Student: The target is an Arm DNA-binding domain-containing protein from Bacteroidales.

Target sequence: MKSTFRILFYVKRDKQKSDGTLPIMCRITIDGQPSRFNTKMSINPKIWDAKTAVAIGKSNEAIEVNALLNEIKTSIHNVYHDLQTKENNVNAERVKNIFLGIDGKNGKIDPLKTEESAPLKLCVQNSQKLSSVSGS

Starting nanobody, numbered sequentially: QVQLVESGGGLVQPGGSLRLSCAASGFIFRNAVMSWVRQAPGEGFEWVSSIFGSGLKLDGDSAKGRFTTSRDDAKNTLYLQMSNLQPEDTGVYYCATDDNYDDDDDDESWGQGTQVTVSS

Every structure and binding outcome here is predicted by computation rather than measured.

What happens with D103W in the binder's CDR3?

Tutor: D103 lies against the target's K12 and M25, forming a salt bridge with K12. The design is a poorer predicted binder, with no reliable pose. Losing the charge pair and adding a bulky ring may both contribute.

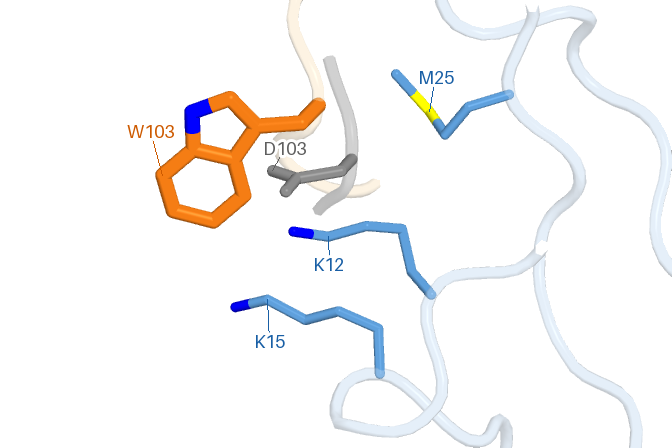
D103W near target K12, K15 and M25, with the old side chain gray, the new one orange and target residues blue. Each close-up shows one of several predicted models, with close polar atoms joined by dashes; the text follows the consensus of the predictions, so the two can differ.

Student: And S54T in CDR2?

Tutor: S54 rests on the target's F99 and hydrogen-bonds to its backbone. Computed binding goes down sharply, and the binder cannot be placed confidently. Threonine keeps the hydroxyl, so its extra methyl may crowd a close fit.

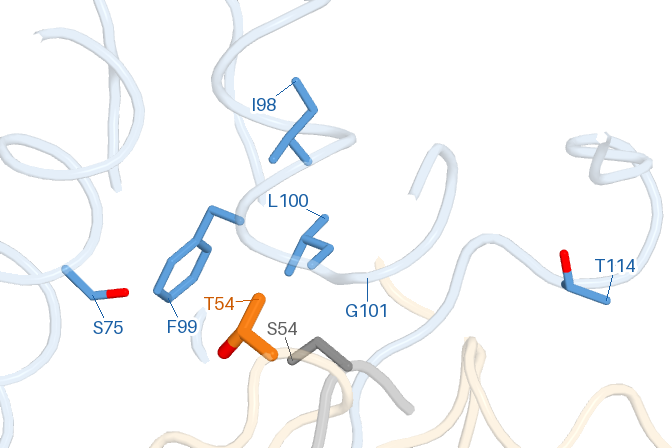
S54T beside target I98, F99, L100 and G101.

Student: What about F52P with D104A?

Tutor: F52, in CDR2, packs against target L100 and L120, while D104, in CDR3, only grazes K15 and N38. The pair is predicted to be strongly deleterious, leaving no dependable pose. Proline removes an aromatic contact and constrains the backbone, making it a plausible cause, though the substitutions are not separated.

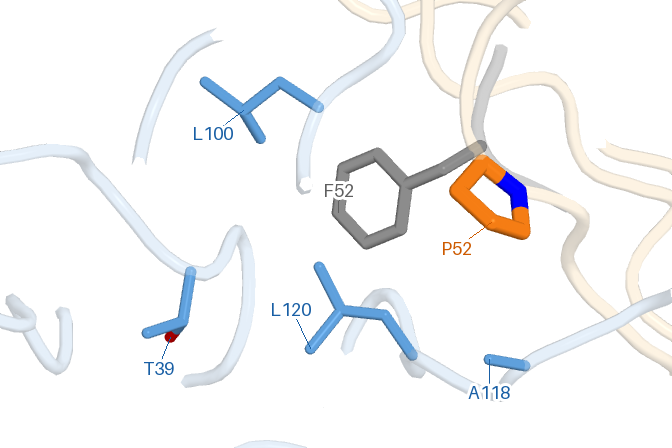
F52P laid onto the parent's pose, near target T39, L100 and L120.

Student: How do G53P, L56Y and K57T fare together?

Tutor: In CDR2, G53 makes a backbone-to-backbone hydrogen bond with target L100, L56 contacts F99, and K57 brushes E71. This is a far poorer predicted binder, with an uncertain placement. Proline lacks an amide hydrogen and could disrupt the backbone pairing, but any of the three might be responsible.

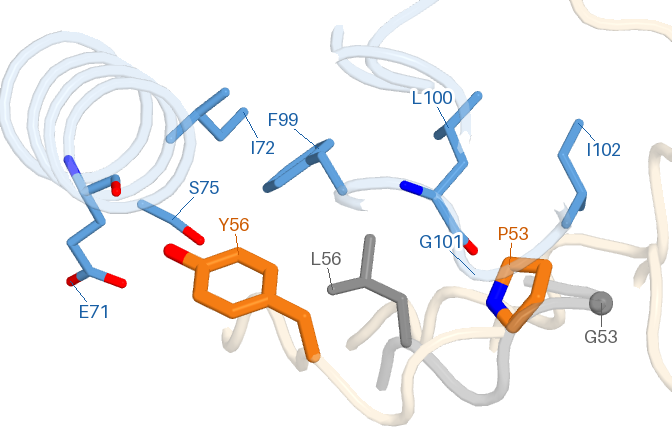
G53P and L56Y near target E71, F99 and L100.

Student: And L56Y alone?

Tutor: This replaces just the leucine resting on target F99. It is expected to reduce affinity greatly, and no convincing pose emerges. Tyrosine is therefore enough to cause a large predicted loss, perhaps through its size or its hydroxyl.

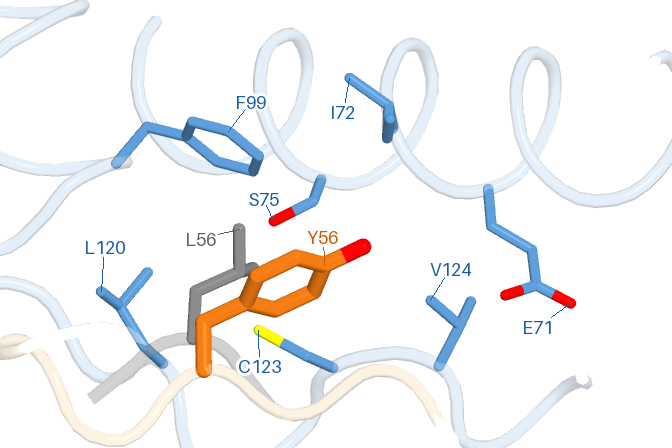
L56Y near target E71, I72, S75 and F99.

Student: What does V33D with D103Y do?

Tutor: V33, in CDR1, has no consistent target contact, and D103 pairs with target K12 and touches M25. Computed binding falls steeply, without a trustworthy pose. Position 103 again receives a large aromatic, but a new charge at 33 could also unsettle the nanobody.

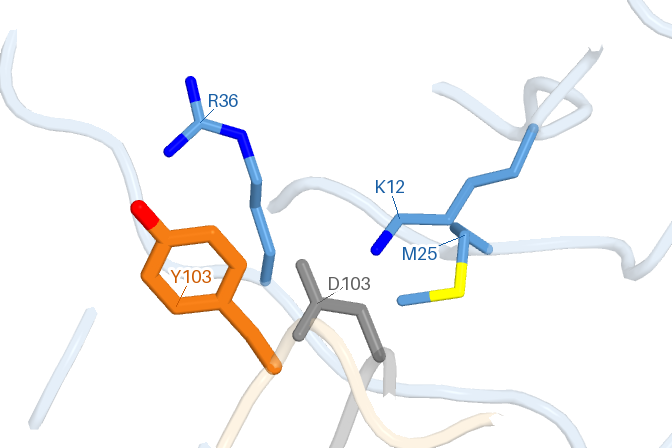
D103Y near target K12, M25 and R36.

Student: How about R30N, Y101F and E108W?

Tutor: R30, in CDR1, lightly touches target L100, G101 and D103. In CDR3, Y101 pairs its backbone with target N38 and packs on L100 and I102, while E108 skims L122. The design is a better predicted binder and becomes the parent.

The pose shifts, and N30 hydrogen-bonds to the backbone of target G101. F101 keeps the N38 pairing and lies against K40 and L100, while W108 contacts K40 and V124. The two rings may cover the hydrocarbon part of that lysine, though no substitution can take sole credit. The binder's D103 trades K12 and M25 for a backbone hydrogen bond with N38, and its D104 moves against K12, near the target's negative D14.

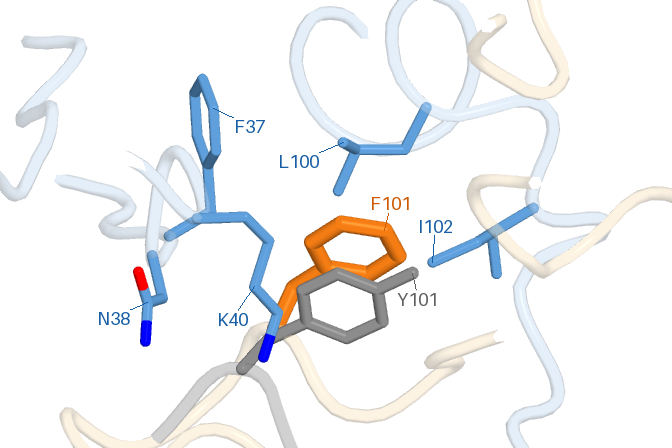
Y101F among target F37, N38, K40, L100 and I102.

Student: What does F52W do to this parent?

Tutor: F52 now sits against target F99 and L100. The substitution is predicted to be deleterious. Tryptophan keeps both contacts and reaches F37 and T39 as the pose moves. More contact need not mean a better fit, and the larger ring may displace its neighbours.

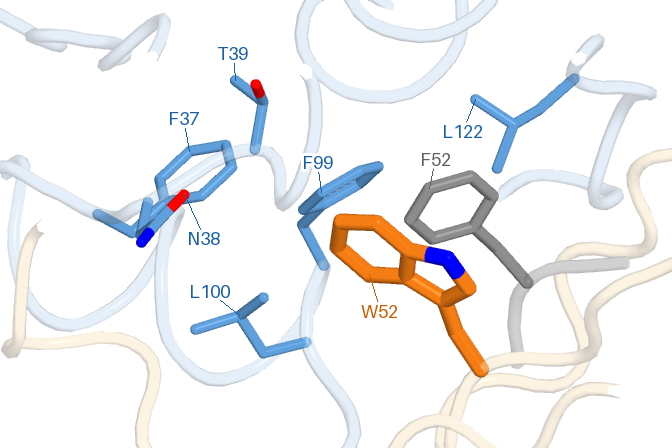
F52W near target F37, T39, F99 and L100.

Student: And D104S?

Tutor: D104 touches target K12, K15 and P23, with its charge close to D14. Computed binding goes up, and the substitution is carried forward. Serine retains that packing and gains a backbone hydrogen bond with N38, while the shifted pose brings framework W110 onto target L130. Relief of the repulsion from D14 probably helps.

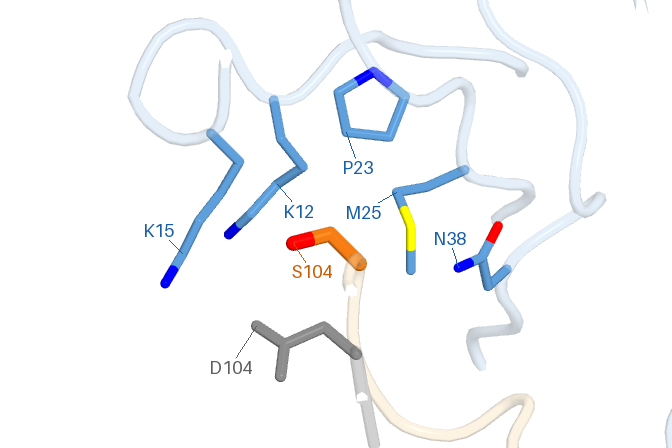
D104S near target K12, K15, P23 and N38.

Student: What about I28L with L56F?

Tutor: I28, in CDR1, scarcely reaches target I109, and L56 lies against I72, S75 and F99. The pair is expected to enhance affinity and gives the new parent. L28 has no consistent contact, whereas F56 keeps leucine's partners and adds E71. The pose adjusts, separating binder F52 from F99 and W110 from L130.

F56 seems the likelier contributor, though it is not isolated. If this helical surface accepts a ring, tyrosine's hydroxyl may have been the earlier problem, but that design had a different parent.

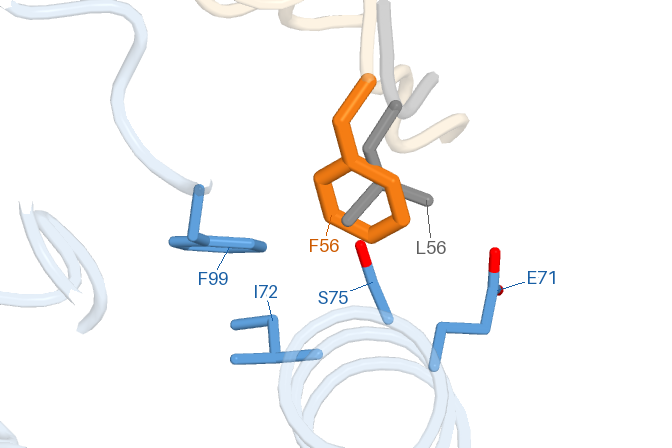
L56F against target E71, I72, S75 and F99.

Student: How does D98Y in CDR3 fare?

Tutor: The binder's D98 packs against target K40 and forms a salt bridge with it. This is a much poorer predicted binder, with no settled pose. Tyrosine cannot supply the charge pair and may be too large for the space.

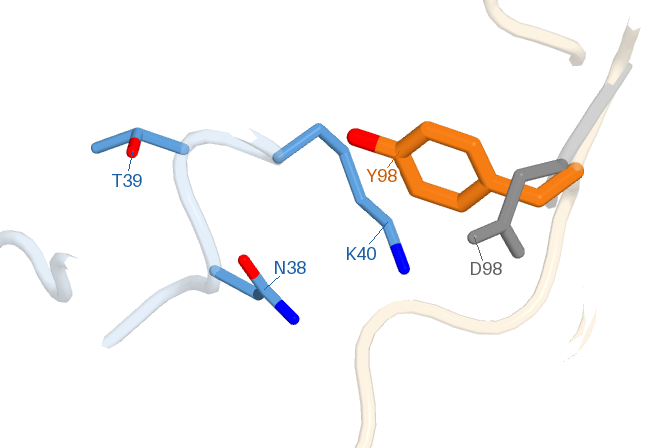
D98Y laid onto the parent's pose, beside target N38, T39 and K40.

Student: And F101M, S104D and D106F together?

Tutor: F101 pairs with the target's N38 backbone and touches K40 and L100. S104 contacts K12, K15 and P23, and D106 forms a salt bridge with K17. The combination is predicted to be highly deleterious.

In the altered pose, M101 preserves the old contacts, D104 forms a salt bridge with K12, and F106 lies against K17, P23, K40 and M41. Losing the K17 charge pair may matter, as may undoing the favorable serine at 104, but their shares are unknown.

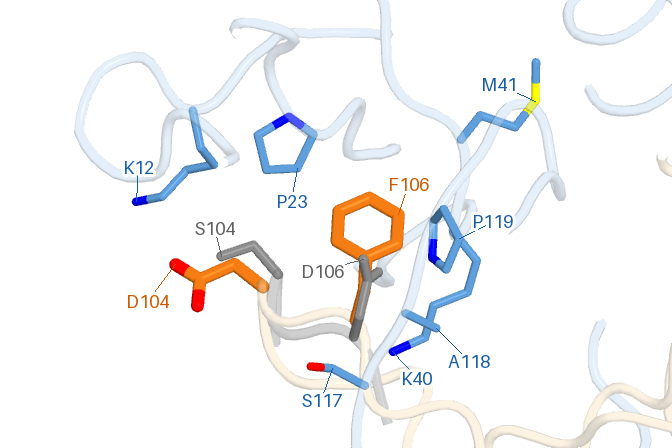
D106F and S104D near target K12, P23, K40 and M41.

Student: What happens with G26Q, L58I and D107E?

Tutor: G26 in CDR1 and D107 in CDR3 have no regular partners, while L58 in CDR2 rests on target L68, E71 and I72. Computed binding drops substantially. With the pose shifted, Q26 grazes target D110 and L112, E107 forms a salt bridge with K113, and I58 retains only L68. Isoleucine's earlier branching may fit the helix less well, although the other substitutions could contribute.

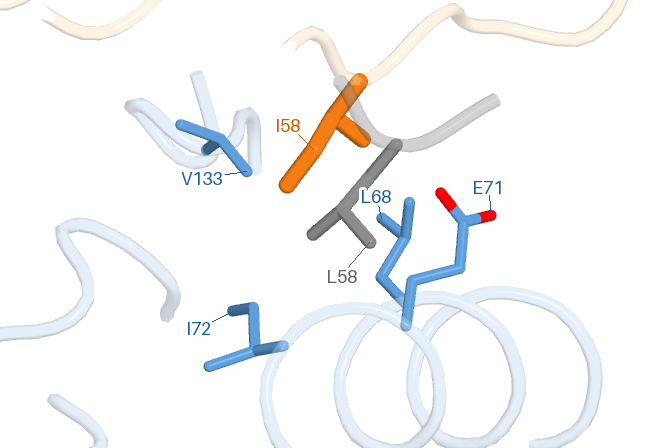
L58I near target L68, E71 and I72.

Student: What about D98E with D103N?

Tutor: D98 holds the salt bridge to target K40, and D103 has a backbone hydrogen bond with N38. The pair is expected to reduce affinity markedly. Both interactions survive in a shifted pose, so the contacts do not explain the loss. The extra length at 98 or the missing charge at 103 might matter.

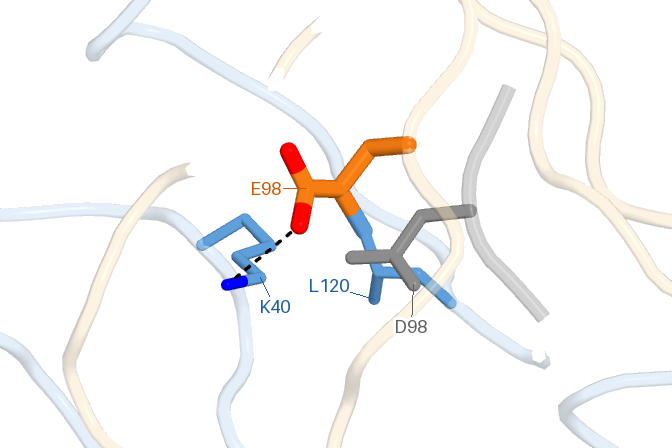
D98E near target K40 and L120.

Student: And D107N?

Tutor: D107 makes no lasting contact with the target. The substitution is predicted to be beneficial and is kept. The pose moves, and N107 only brushes target K40 and E115, too little to explain the gain. Removing a charge from this very acidic loop may ease repulsion within it.

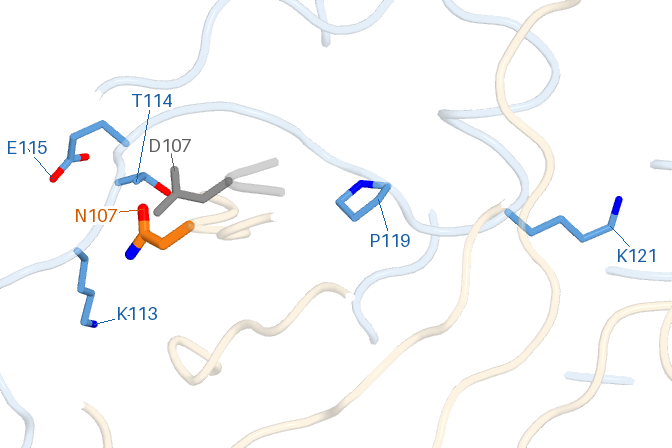
D107N near target K113, T114 and E115.

Student: Which design comes out best overall?

Tutor: That last one, carrying I28L, R30N, L56F, Y101F, D104S, D107N and E108W. It is a far better predicted binder than the start, with a confidently modelled interface.

Final sequence: QVQLVESGGGLVQPGGSLRLSCAASGFLFNNAVMSWVRQAPGEGFEWVSSIFGSGFKLDGDSAKGRFTTSRDDAKNTLYLQMSNLQPEDTGVYYCATDDNFDDSDDNWSWGQGTQVTVSS

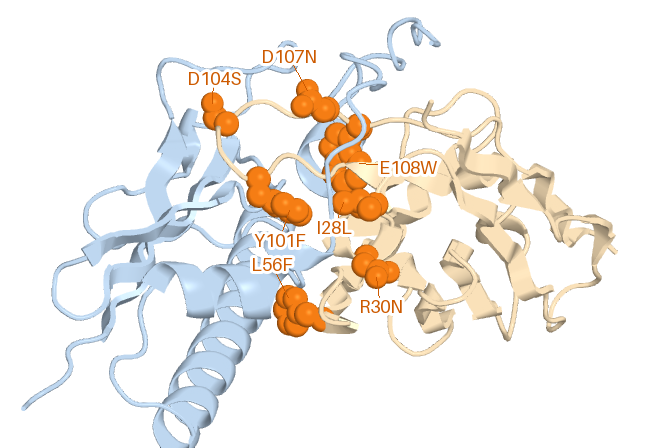
The final complex, with the target pale blue, the binder pale orange and side chains that differ from the start as orange spheres.

Student: So what does this target want from a binder?

Tutor: The predictions favor a closely fitted, largely hydrophobic CDR2. Binder F52 rests on target L100, while the small G53 and S54 hydrogen-bond to the backbone of L100 and F99. F56 and L58 cover the helical surface around target E71 and I72.

In CDR3, they favor acids where target lysines can pair with them: D98 with K40, D99 with K113, and D106 with K17 and K40. Backbone hydrogen bonds to target N38 and K40 support the loop, and aromatics at 101 and 108 lie along K40. Positions 104 and 107 do better with neutral, polar side chains than with aspartate.

The predictions argue against tryptophan at 52, threonine at 54, tyrosine at 56 or 98, and large aromatics at 103. Designs with proline in CDR2, isoleucine at 58, phenylalanine at 106, or D98E with D103N also fare badly, though individual blame is uncertain. Here, even conservative substitutions can carry a large predicted cost.